The starting design is a 126-residue nanobody modelled against a DUF86 domain-containing protein from Leptospira. It sits across the target's first and last helices and the tail that follows them.

Target sequence: MKSDLDYINHIYGEILFLREEFNKINKDSFLINNVLKRAFVRSIEIIGEASNKLSDSFKKKYPDPEWRKFAATRNHLVHGYFIVDYDIVWDLVENKIPTLYLQIAEIIEKEKTLFD

Starting design: QVQLVESGGGLVQPGGSLRLSCAASGFSSPDYIFNQMGWFRQAPGQGLEAVAAIGIIVGITYYADSVKGRFTISRDNSKNTLYLQMNSLRAEDTAVYYCAARALSLGNLYDSTIYWGQGTLVTVSS

A model of the two together, with the target as the first chain:
């Protein structure tokens, strides 16, 4: 459980980065920003790796996040030799990260309460 | 600088109601995320007791068993204001009530700091 919360912490940090930067930019500007494109891919890779490392018991305790899908996204993005589809990267940050944010925030609120 | 300012305390008869408010400011920090606010109380001669808490992001609520069904915690996100609606008050609810907020260090969820208000006195007496 302690190492699972380390992975949750890593996911949360990457989500906060993605949300902050996504709110500053539109898609057309993102697609021509070579620095931010690499940063978004790296954040998604970290989310995928951390999702893959979570214990089975932790994933059963918190089944709602799409843990397998995020882990599989990391594999697709890493294995492309010179092909990264940045439209898909943008879509993940636009349409999947907001839900994951609330799901991770819920986990943190349940694991770290003022009553403890 | 984080500041928490309570208000709404006073003298009330048993069975009465009060609403406490906590105005929060200074939550902007690059190194911390505020994740929960809550109410604690300290009765004369007693230790500090957690009363209620609410998550800032999702809004999951927690209550001490002694207040469940009688107290309601809520938060106005737009004003950074925390509320405690206290109904069906009893003599044992007499205490100084403190607003609290928990900040979590970015990159380490095990490292947290709790910020405290100065307290507001609630007296429940005939």
């Amino acid at each position: 459980m302690k190492s699972d919360l380390d992975y949750i912490n890593h996911i949360y940090g990457e989500i906060l980065f993605l949300r902050e930067e996504f709110n500053k930019i539109n898609k057309d500007s993102f697609l021509i920003n070579n620095v931010l494109k690499r940063a978004f891919v790296r954040s998604i890779e970290i989310i995928g790796e951390a999702s893959n490392k979570l214990s089975d018991s932790f994933k059963k305790k918190y089944p709602d996040p799409e843990w397998r899908k995020f882990a599989a996204t990391r594999n697709h993005l890493v294995h492309g030799y010179f092909i990264v589809d940045y439209d898909i990267v943008w879509d993940l940050v636009e349409n999947k990260i907001p839900t994951l944010y609330l799901q991770i925030a819920e986990i943190i609120e349940k694991e770290k309460t003022l009553f403890d | 600088q984080v500041q928490l300012v309570e208000s709404g305390g006073g003298l009330v008869q048993p069975g009465g109601s009060l609403r406490l408010s906590c105005a929060a400011s200074g939550f902007s920090s690059p190194d911390y995320i505020f994740n929960q606010m809550g109410w604690f109380r300290q009765a004369p001669g007693q230790g500090l007791e957690a009363v209620a808490a609410i998550g800032i992001i999702v809004g999951i609520t927690y209550y001490a068993d002694s207040v469940k069904g009688r107290f309601t915690i809520s938060r106005d996100n737009s004003k950074n204001t925390l509320y405690l609606q206290m109904n069906s008050l009893r003599a044992e609810d007499t205490a100084v009530y403190y607003c609290a907020a928990r900040a979590l260090s970015l990159g380490n969820l095990y490292d947290s700091t709790i910020y405290w208000g100065q307290g507001t006195l609630v007296t429940v007496s005939s």

Numbering is sequential along each chain, not by an antibody scheme. The binder's CDR2 backbone hydrogen-bonds to target E109, while CDR3 reaches target K2, L5 and N9. In CDR1, I33 rests against target Y12 and L16. Framework and CDR side chains surround L114 and F115 in the target's tail.

All structures, gains, losses and ties here are computed, not measured. Each trial mutates the best design so far, called the reference, and only improvements are carried forward.

## Trial 1: G55A

In predicted binding, is G55A an improvement or a regression over the reference?

A regression. Binder G55 in CDR2 only grazes target E109. Alanine presses against it and binder Q36 gains a hydrogen bond to it, but binder I57 and V58 lose their backbone bonds to this glutamate. Even a methyl group may be enough to displace it.

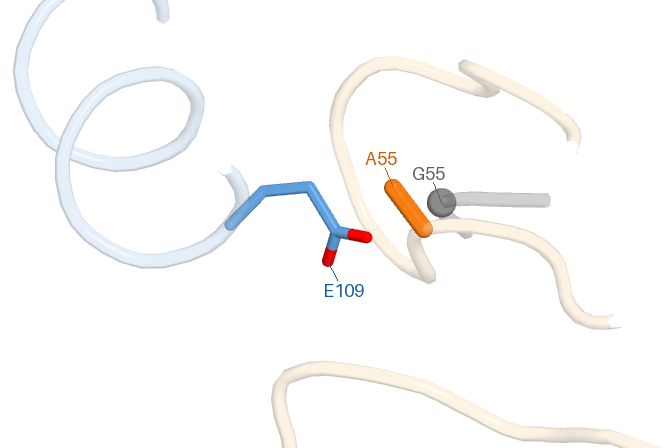
G55A beside target E109, with the old side chain gray, the new one orange and target residues blue. Dashes in these pictures mark polar contacts in a single prediction; a bond that most other predictions lack is treated as absent in the text.

## Trial 2: N35D, G38E, G55M

What would you expect if N35D, G38E and G55M were applied?

Expect much weaker binding. The original residues lie at the fringes of target I108, E109, K112 and L114, and the variant cannot be placed reliably. Crowding at the glycines or added negative charge could be responsible.

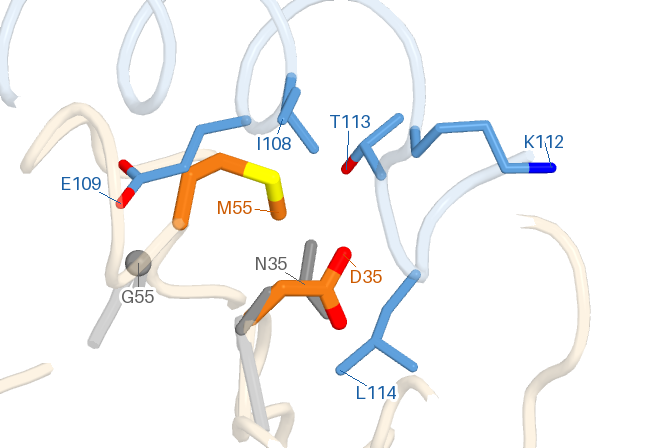
N35D and G55M, overlaid on the earlier pose, near target I108, E109 and K112.

## Trial 3: G59N, L104F

What happens to predicted binding with G59N and L104F?

It is roughly unchanged. Binder positions 59 and 60 lose backbone hydrogen bonds to target E109. In CDR3, F104 meets target K112, where leucine only brushed target I108. These changes may offset each other.

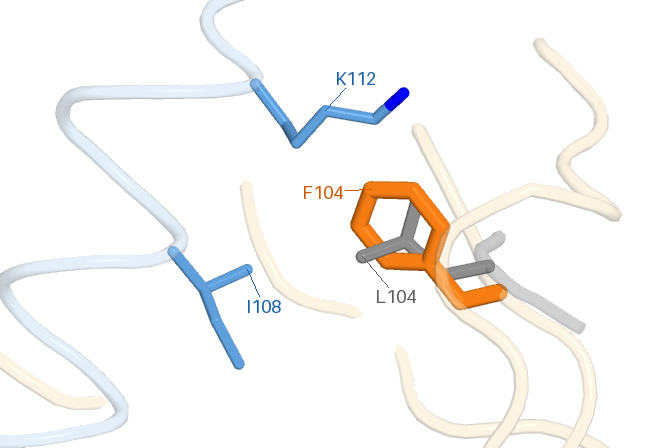
L104F with target I108 and K112.

## Trial 4: I57F, Y62W

How is the I57F, Y62W variant predicted to bind compared with the reference?

Far more weakly. Binder F57 keeps target A105 but loses Y101. Binder W62 touches target L114, giving up tyrosine's hydrogen bond to the target E109 backbone and its packing against T113 and F115. Binder Q36 and F40 switch contacts from target L114 to F115, suggesting that the added bulk shifts the tail.

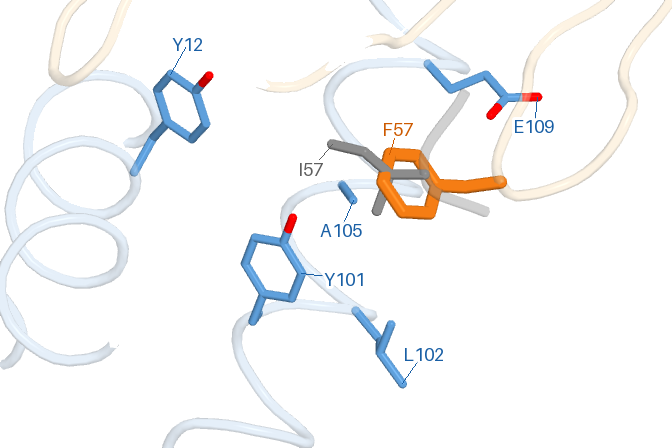
I57F with target Y101, A105 and E109.

## Trial 5: G59R, L109F

What is the expected affinity change for G59R with L109F?

None to speak of. Binder F109 keeps leucine's contacts with target N9, I108 and K112, so a ring appears to fit. Binder R59 finds no stable partner, and CDR2 loses some backbone bonds to target E109, at little apparent net cost.

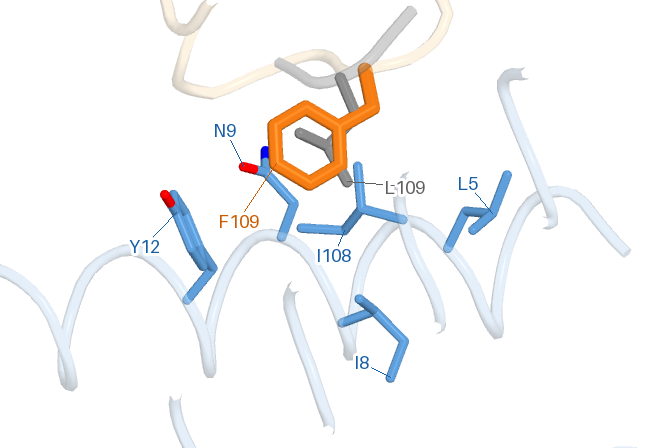
L109F with target L5, N9 and I108.

## Trial 6: A53R, Y62N, Y110F

Is the A53R, Y62N, Y110F variant a predicted improvement or regression?

A regression. Binder R53 adds contact with target T113, but replacing the tyrosines removes their hydrogen bonds to the target backbone at E109 and K2. Those losses, or a charge beside the hydrophobic tail, may explain the decline.

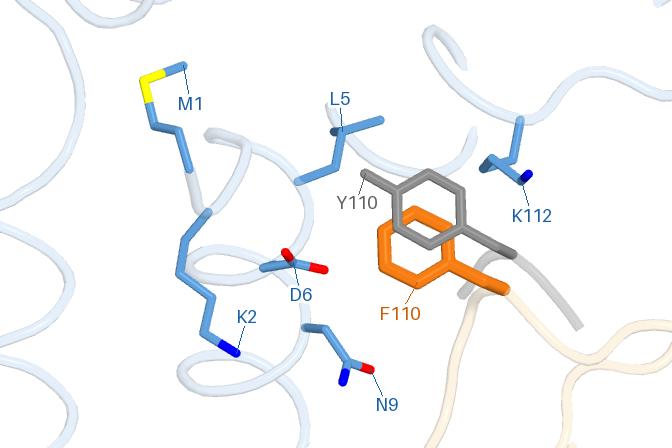
Y110F with target K2, L5 and D6.

## Trial 7: G55Y

What would you expect from G55Y alone?

Expect much weaker binding. With a large ring replacing the glycine beside target E109, no reliable binding arrangement emerges. Together with G55A, this suggests that the position has little room for any side chain.

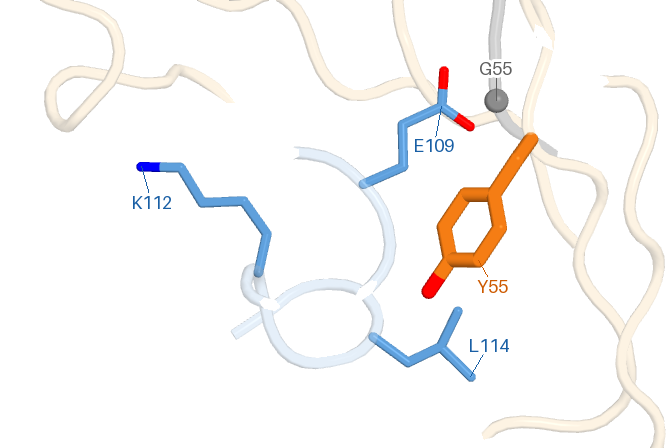
G55Y with target E109, K112 and L114.

## Trial 8: I33F, R102L

What happens to predicted binding if we go with I33F and R102L?

It improves, and this variant becomes the reference. Binder F33 keeps target Y12 and trades L16 for I108. Binder L102 gives up arginine's hydrogen bonds to the tail backbone but still lies against target T113 and L114, where an uncharged side chain may be easier to bury. Binder L106 also gains contacts with target N9 and Y12.

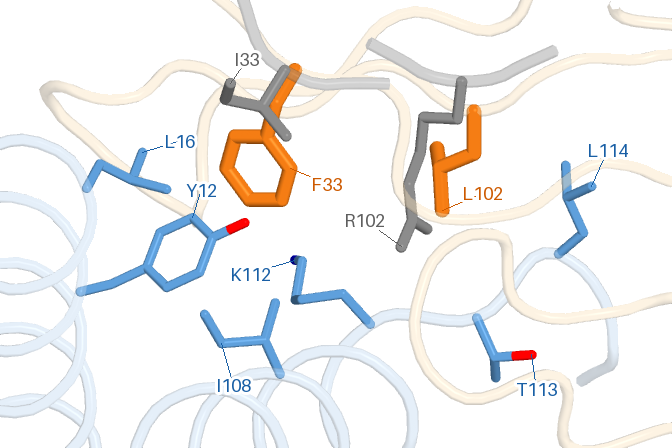
R102L and I33F with target Y12, I108, T113 and L114.

## Trial 9: G55R, Y62V

How does modelled binding with G55R and Y62V compare with the reference?

It is far weaker. In the reference, the backbone of binder G55 bonds to target E109, and binder Y62 rests on target F115. The variant has no dependable placement. Crowding at 55 is again plausible, although losing the aromatic ring may contribute.

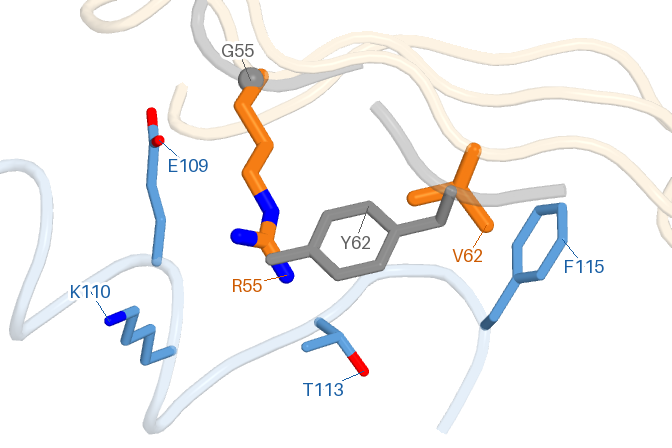
Y62V and G55R with target E109, T113 and F115.

## Trial 10: F33Y, I57L, L102I

What affinity change is expected from F33Y, I57L and L102I?

A decrease. Binder Y33 gains a hydrogen bond to target N9 but leaves I108. Binder L57 exchanges target Y101 for Y12, I108 and E109, while binder I102 loses target T113. With gains and losses mixed, the contacts do not clearly explain the result.

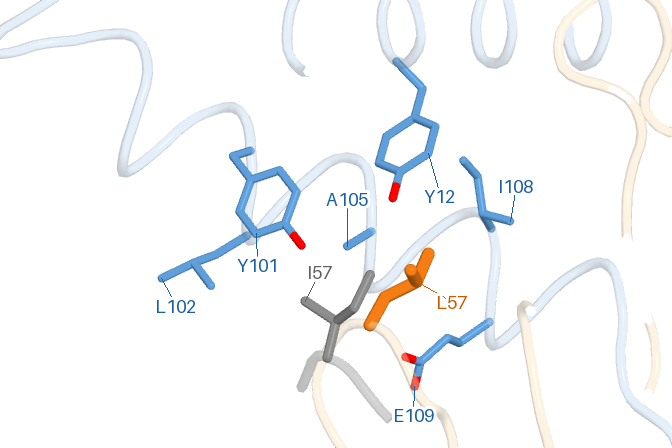
I57L with target Y12, Y101, A105, I108 and E109.

## Trial 11: Q36I, I56N, I114E

Do Q36I, I56N and I114E give a predicted improvement or a regression?

A regression. Binder I36 cannot make glutamine's hydrogen bonds to target T113 and the L114 backbone, and binder E114 sets a charge against that same leucine. Either could outweigh the new backbone bond from binder N56 to target E109.

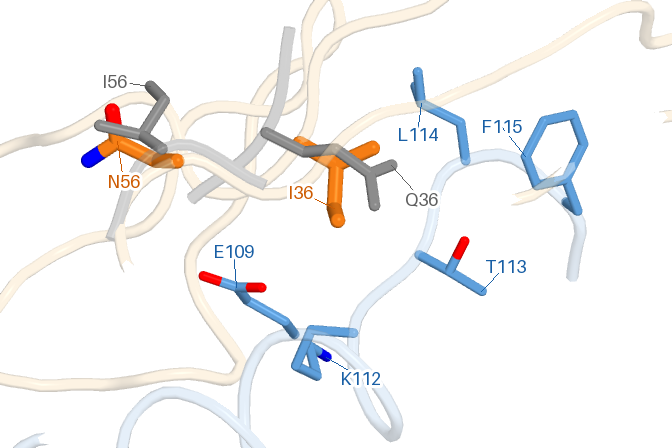
Q36I and I56N with target E109, T113 and L114.

## Trial 12: V58A, G107R, Y110R

What would you expect on applying V58A, G107R and Y110R?

Expect stronger binding, so all three enter the reference. Binder R110 loses target L5, keeps the bond to the target K2 backbone and adds a salt bridge with target D6. Binder R107 retains glycine's backbone bond to target N9. In CDR2, I56, the smaller A58 and G59 gain backbone bonds to target E109. Charge pairing and a better-seated loop may both help.

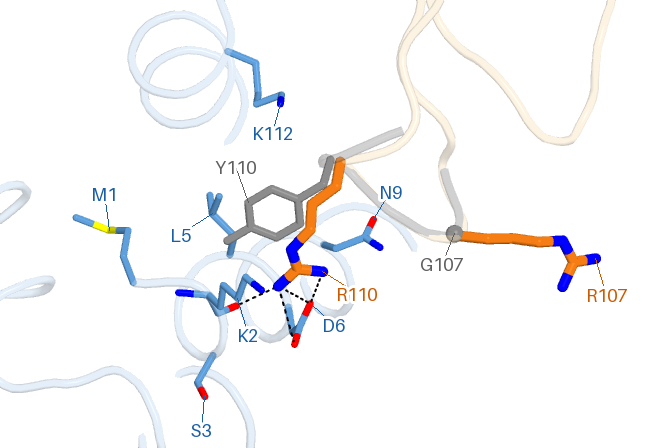
Y110R and G107R with target K2, D6 and N9.

## Trial 13: F33I

What happens to computed binding if F33I restores the original residue?

Very little, and the reference keeps F33. Isoleucine holds target Y12 but loses I108, while binder L109 gains a backbone bond to target N9. The ring seems dispensable here, hinting that R102L mattered more in trial 8.

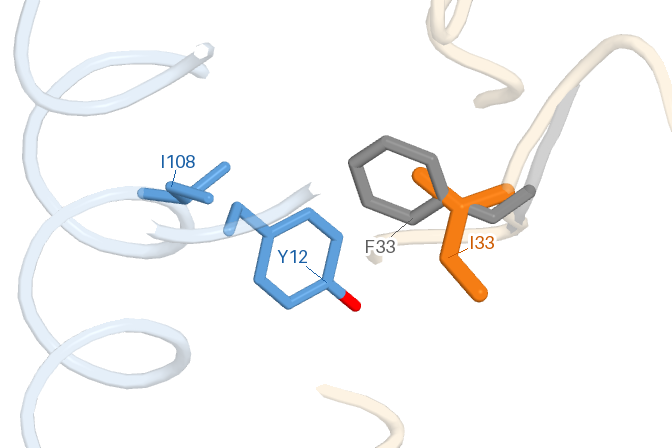
F33I with target Y12 and I108.

## Trial 14: I60V

How is the I60V variant predicted to bind relative to the reference?

More tightly, making it the new reference. Valine keeps isoleucine's contacts with target E106, E109 and K110. Binder Y62 gains target T113, while binder L106 loses target L16. A shorter side chain may let CDR2 settle, but the contacts offer little explanation.

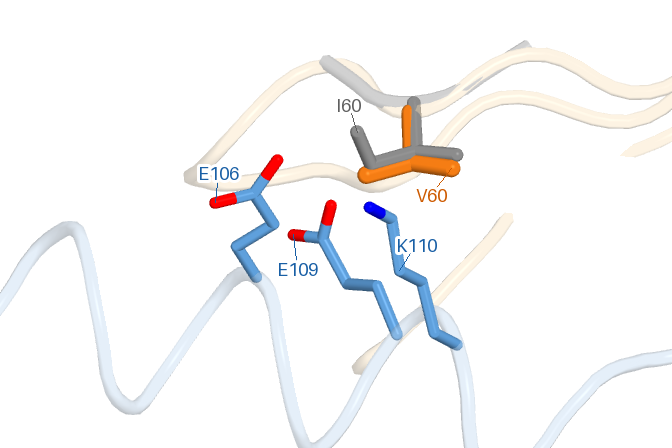
I60V with target E106, E109 and K110.

## Trial 15: V60Y, Y62T, S105H

What is the expected affinity change for V60Y, Y62T and S105H?

Essentially none. Binder Y60 keeps target E109 and K110 but loses E106, and binder position 105 still only skims target N9. Binder T62 retains just target F115, losing T113 and the bond to the E109 backbone. Binder Q36 now bonds to that backbone, perhaps compensating.

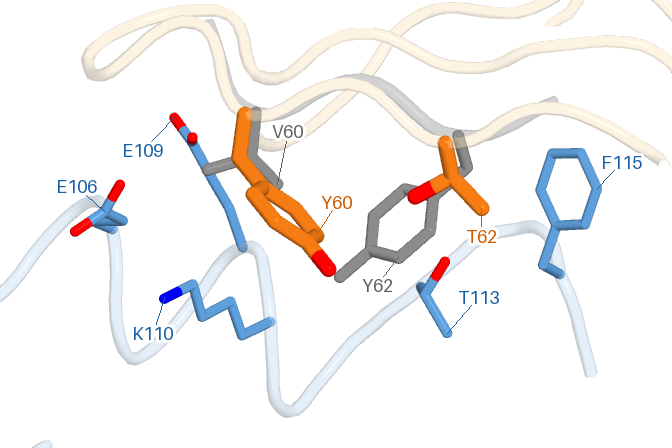
V60Y and Y62T with target E109, K110, T113 and F115.

## Trial 16: F33V, N35Y, R107T

In modelled binding, is the F33V, N35Y, R107T variant an improvement or a regression?

A large regression. Binder V33 scarcely reaches target Y12. Binder Y35 takes over the target's Y12 and I108 patch but lacks asparagine's bond to the target K112 backbone. Binder T107 preserves the backbone bond to target N9, so the CDR1 mutations seem the likelier cause.

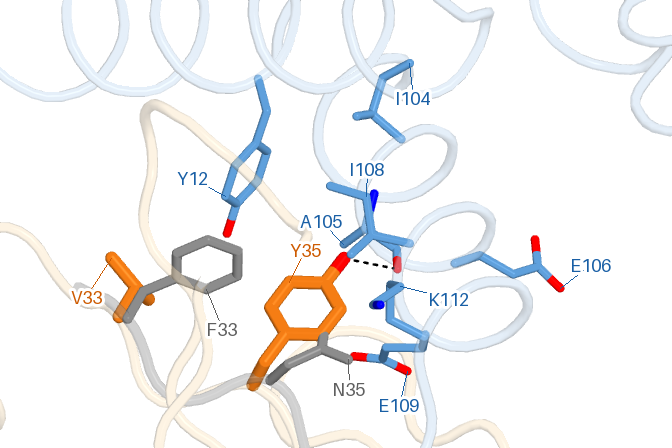
N35Y and F33V with target Y12, I108 and K112.

## Trial 17: F34L

What would you expect from F34L?

Expect roughly unchanged binding. Neither residue at binder position 34 makes lasting contact with the target, which probably explains the tolerance, although neighbouring N35 loses touch with target I108.

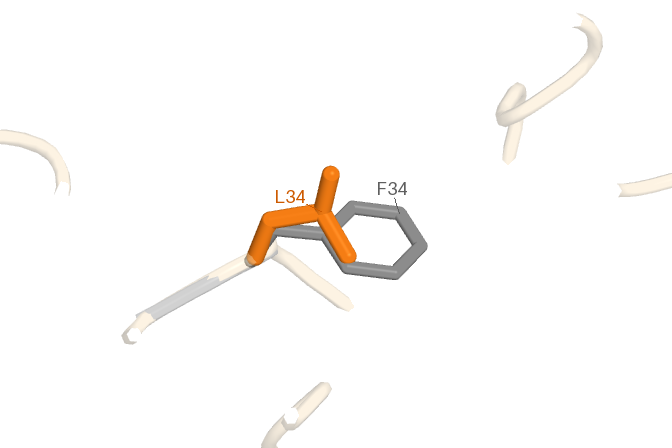
F34L, with no target residue close enough to be drawn.

## The resulting design

The best design comes from trial 14 and carries I33F, V58A, I60V, R102L, G107R and Y110R. It is predicted to bind far better than the start, with a confidently modelled interface.

Final sequence: QVQLVESGGGLVQPGGSLRLSCAASGFSSPDYFFNQMGWFRQAPGQGLEAVAAIGIIAGVTYYADSVKGRFTISRDNSKNTLYLQMNSLRAEDTAVYYCAALALSLRNLRDSTIYWGQGTLVTVSS

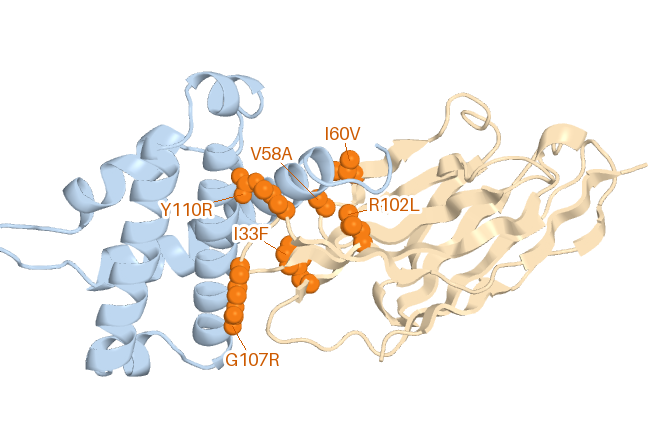
The final complex, with the target pale blue, the binder pale orange and side chains that differ from the start as orange spheres.

## What this target wants

Around the target's L114 and F115, the predictions favor a largely hydrophobic surface: binder F40, A50, A53, Y62, A100, L102 and I114. Binder N35 and Q36 add amide hydrogen bonds to the tail.

At target E109, they favor backbone hydrogen bonds from a compact CDR2, with glycine at 55, alanine at 58 and valine at 60. Target Y12 appears to suit a substantial hydrophobic residue at binder 33, either phenylalanine or isoleucine. CDR3 meets target N9 mainly through its backbone, and binder R110 pairs with target D6, though that mutation was never tried alone.

The clearest thing to avoid is any side chain at binder 55. With less certainty, because the mutations came in groups, the predictions also disfavor larger aromatics at binder 35, 57 and 62, removing the amide at 36, and placing charge against the target's hydrophobic tail.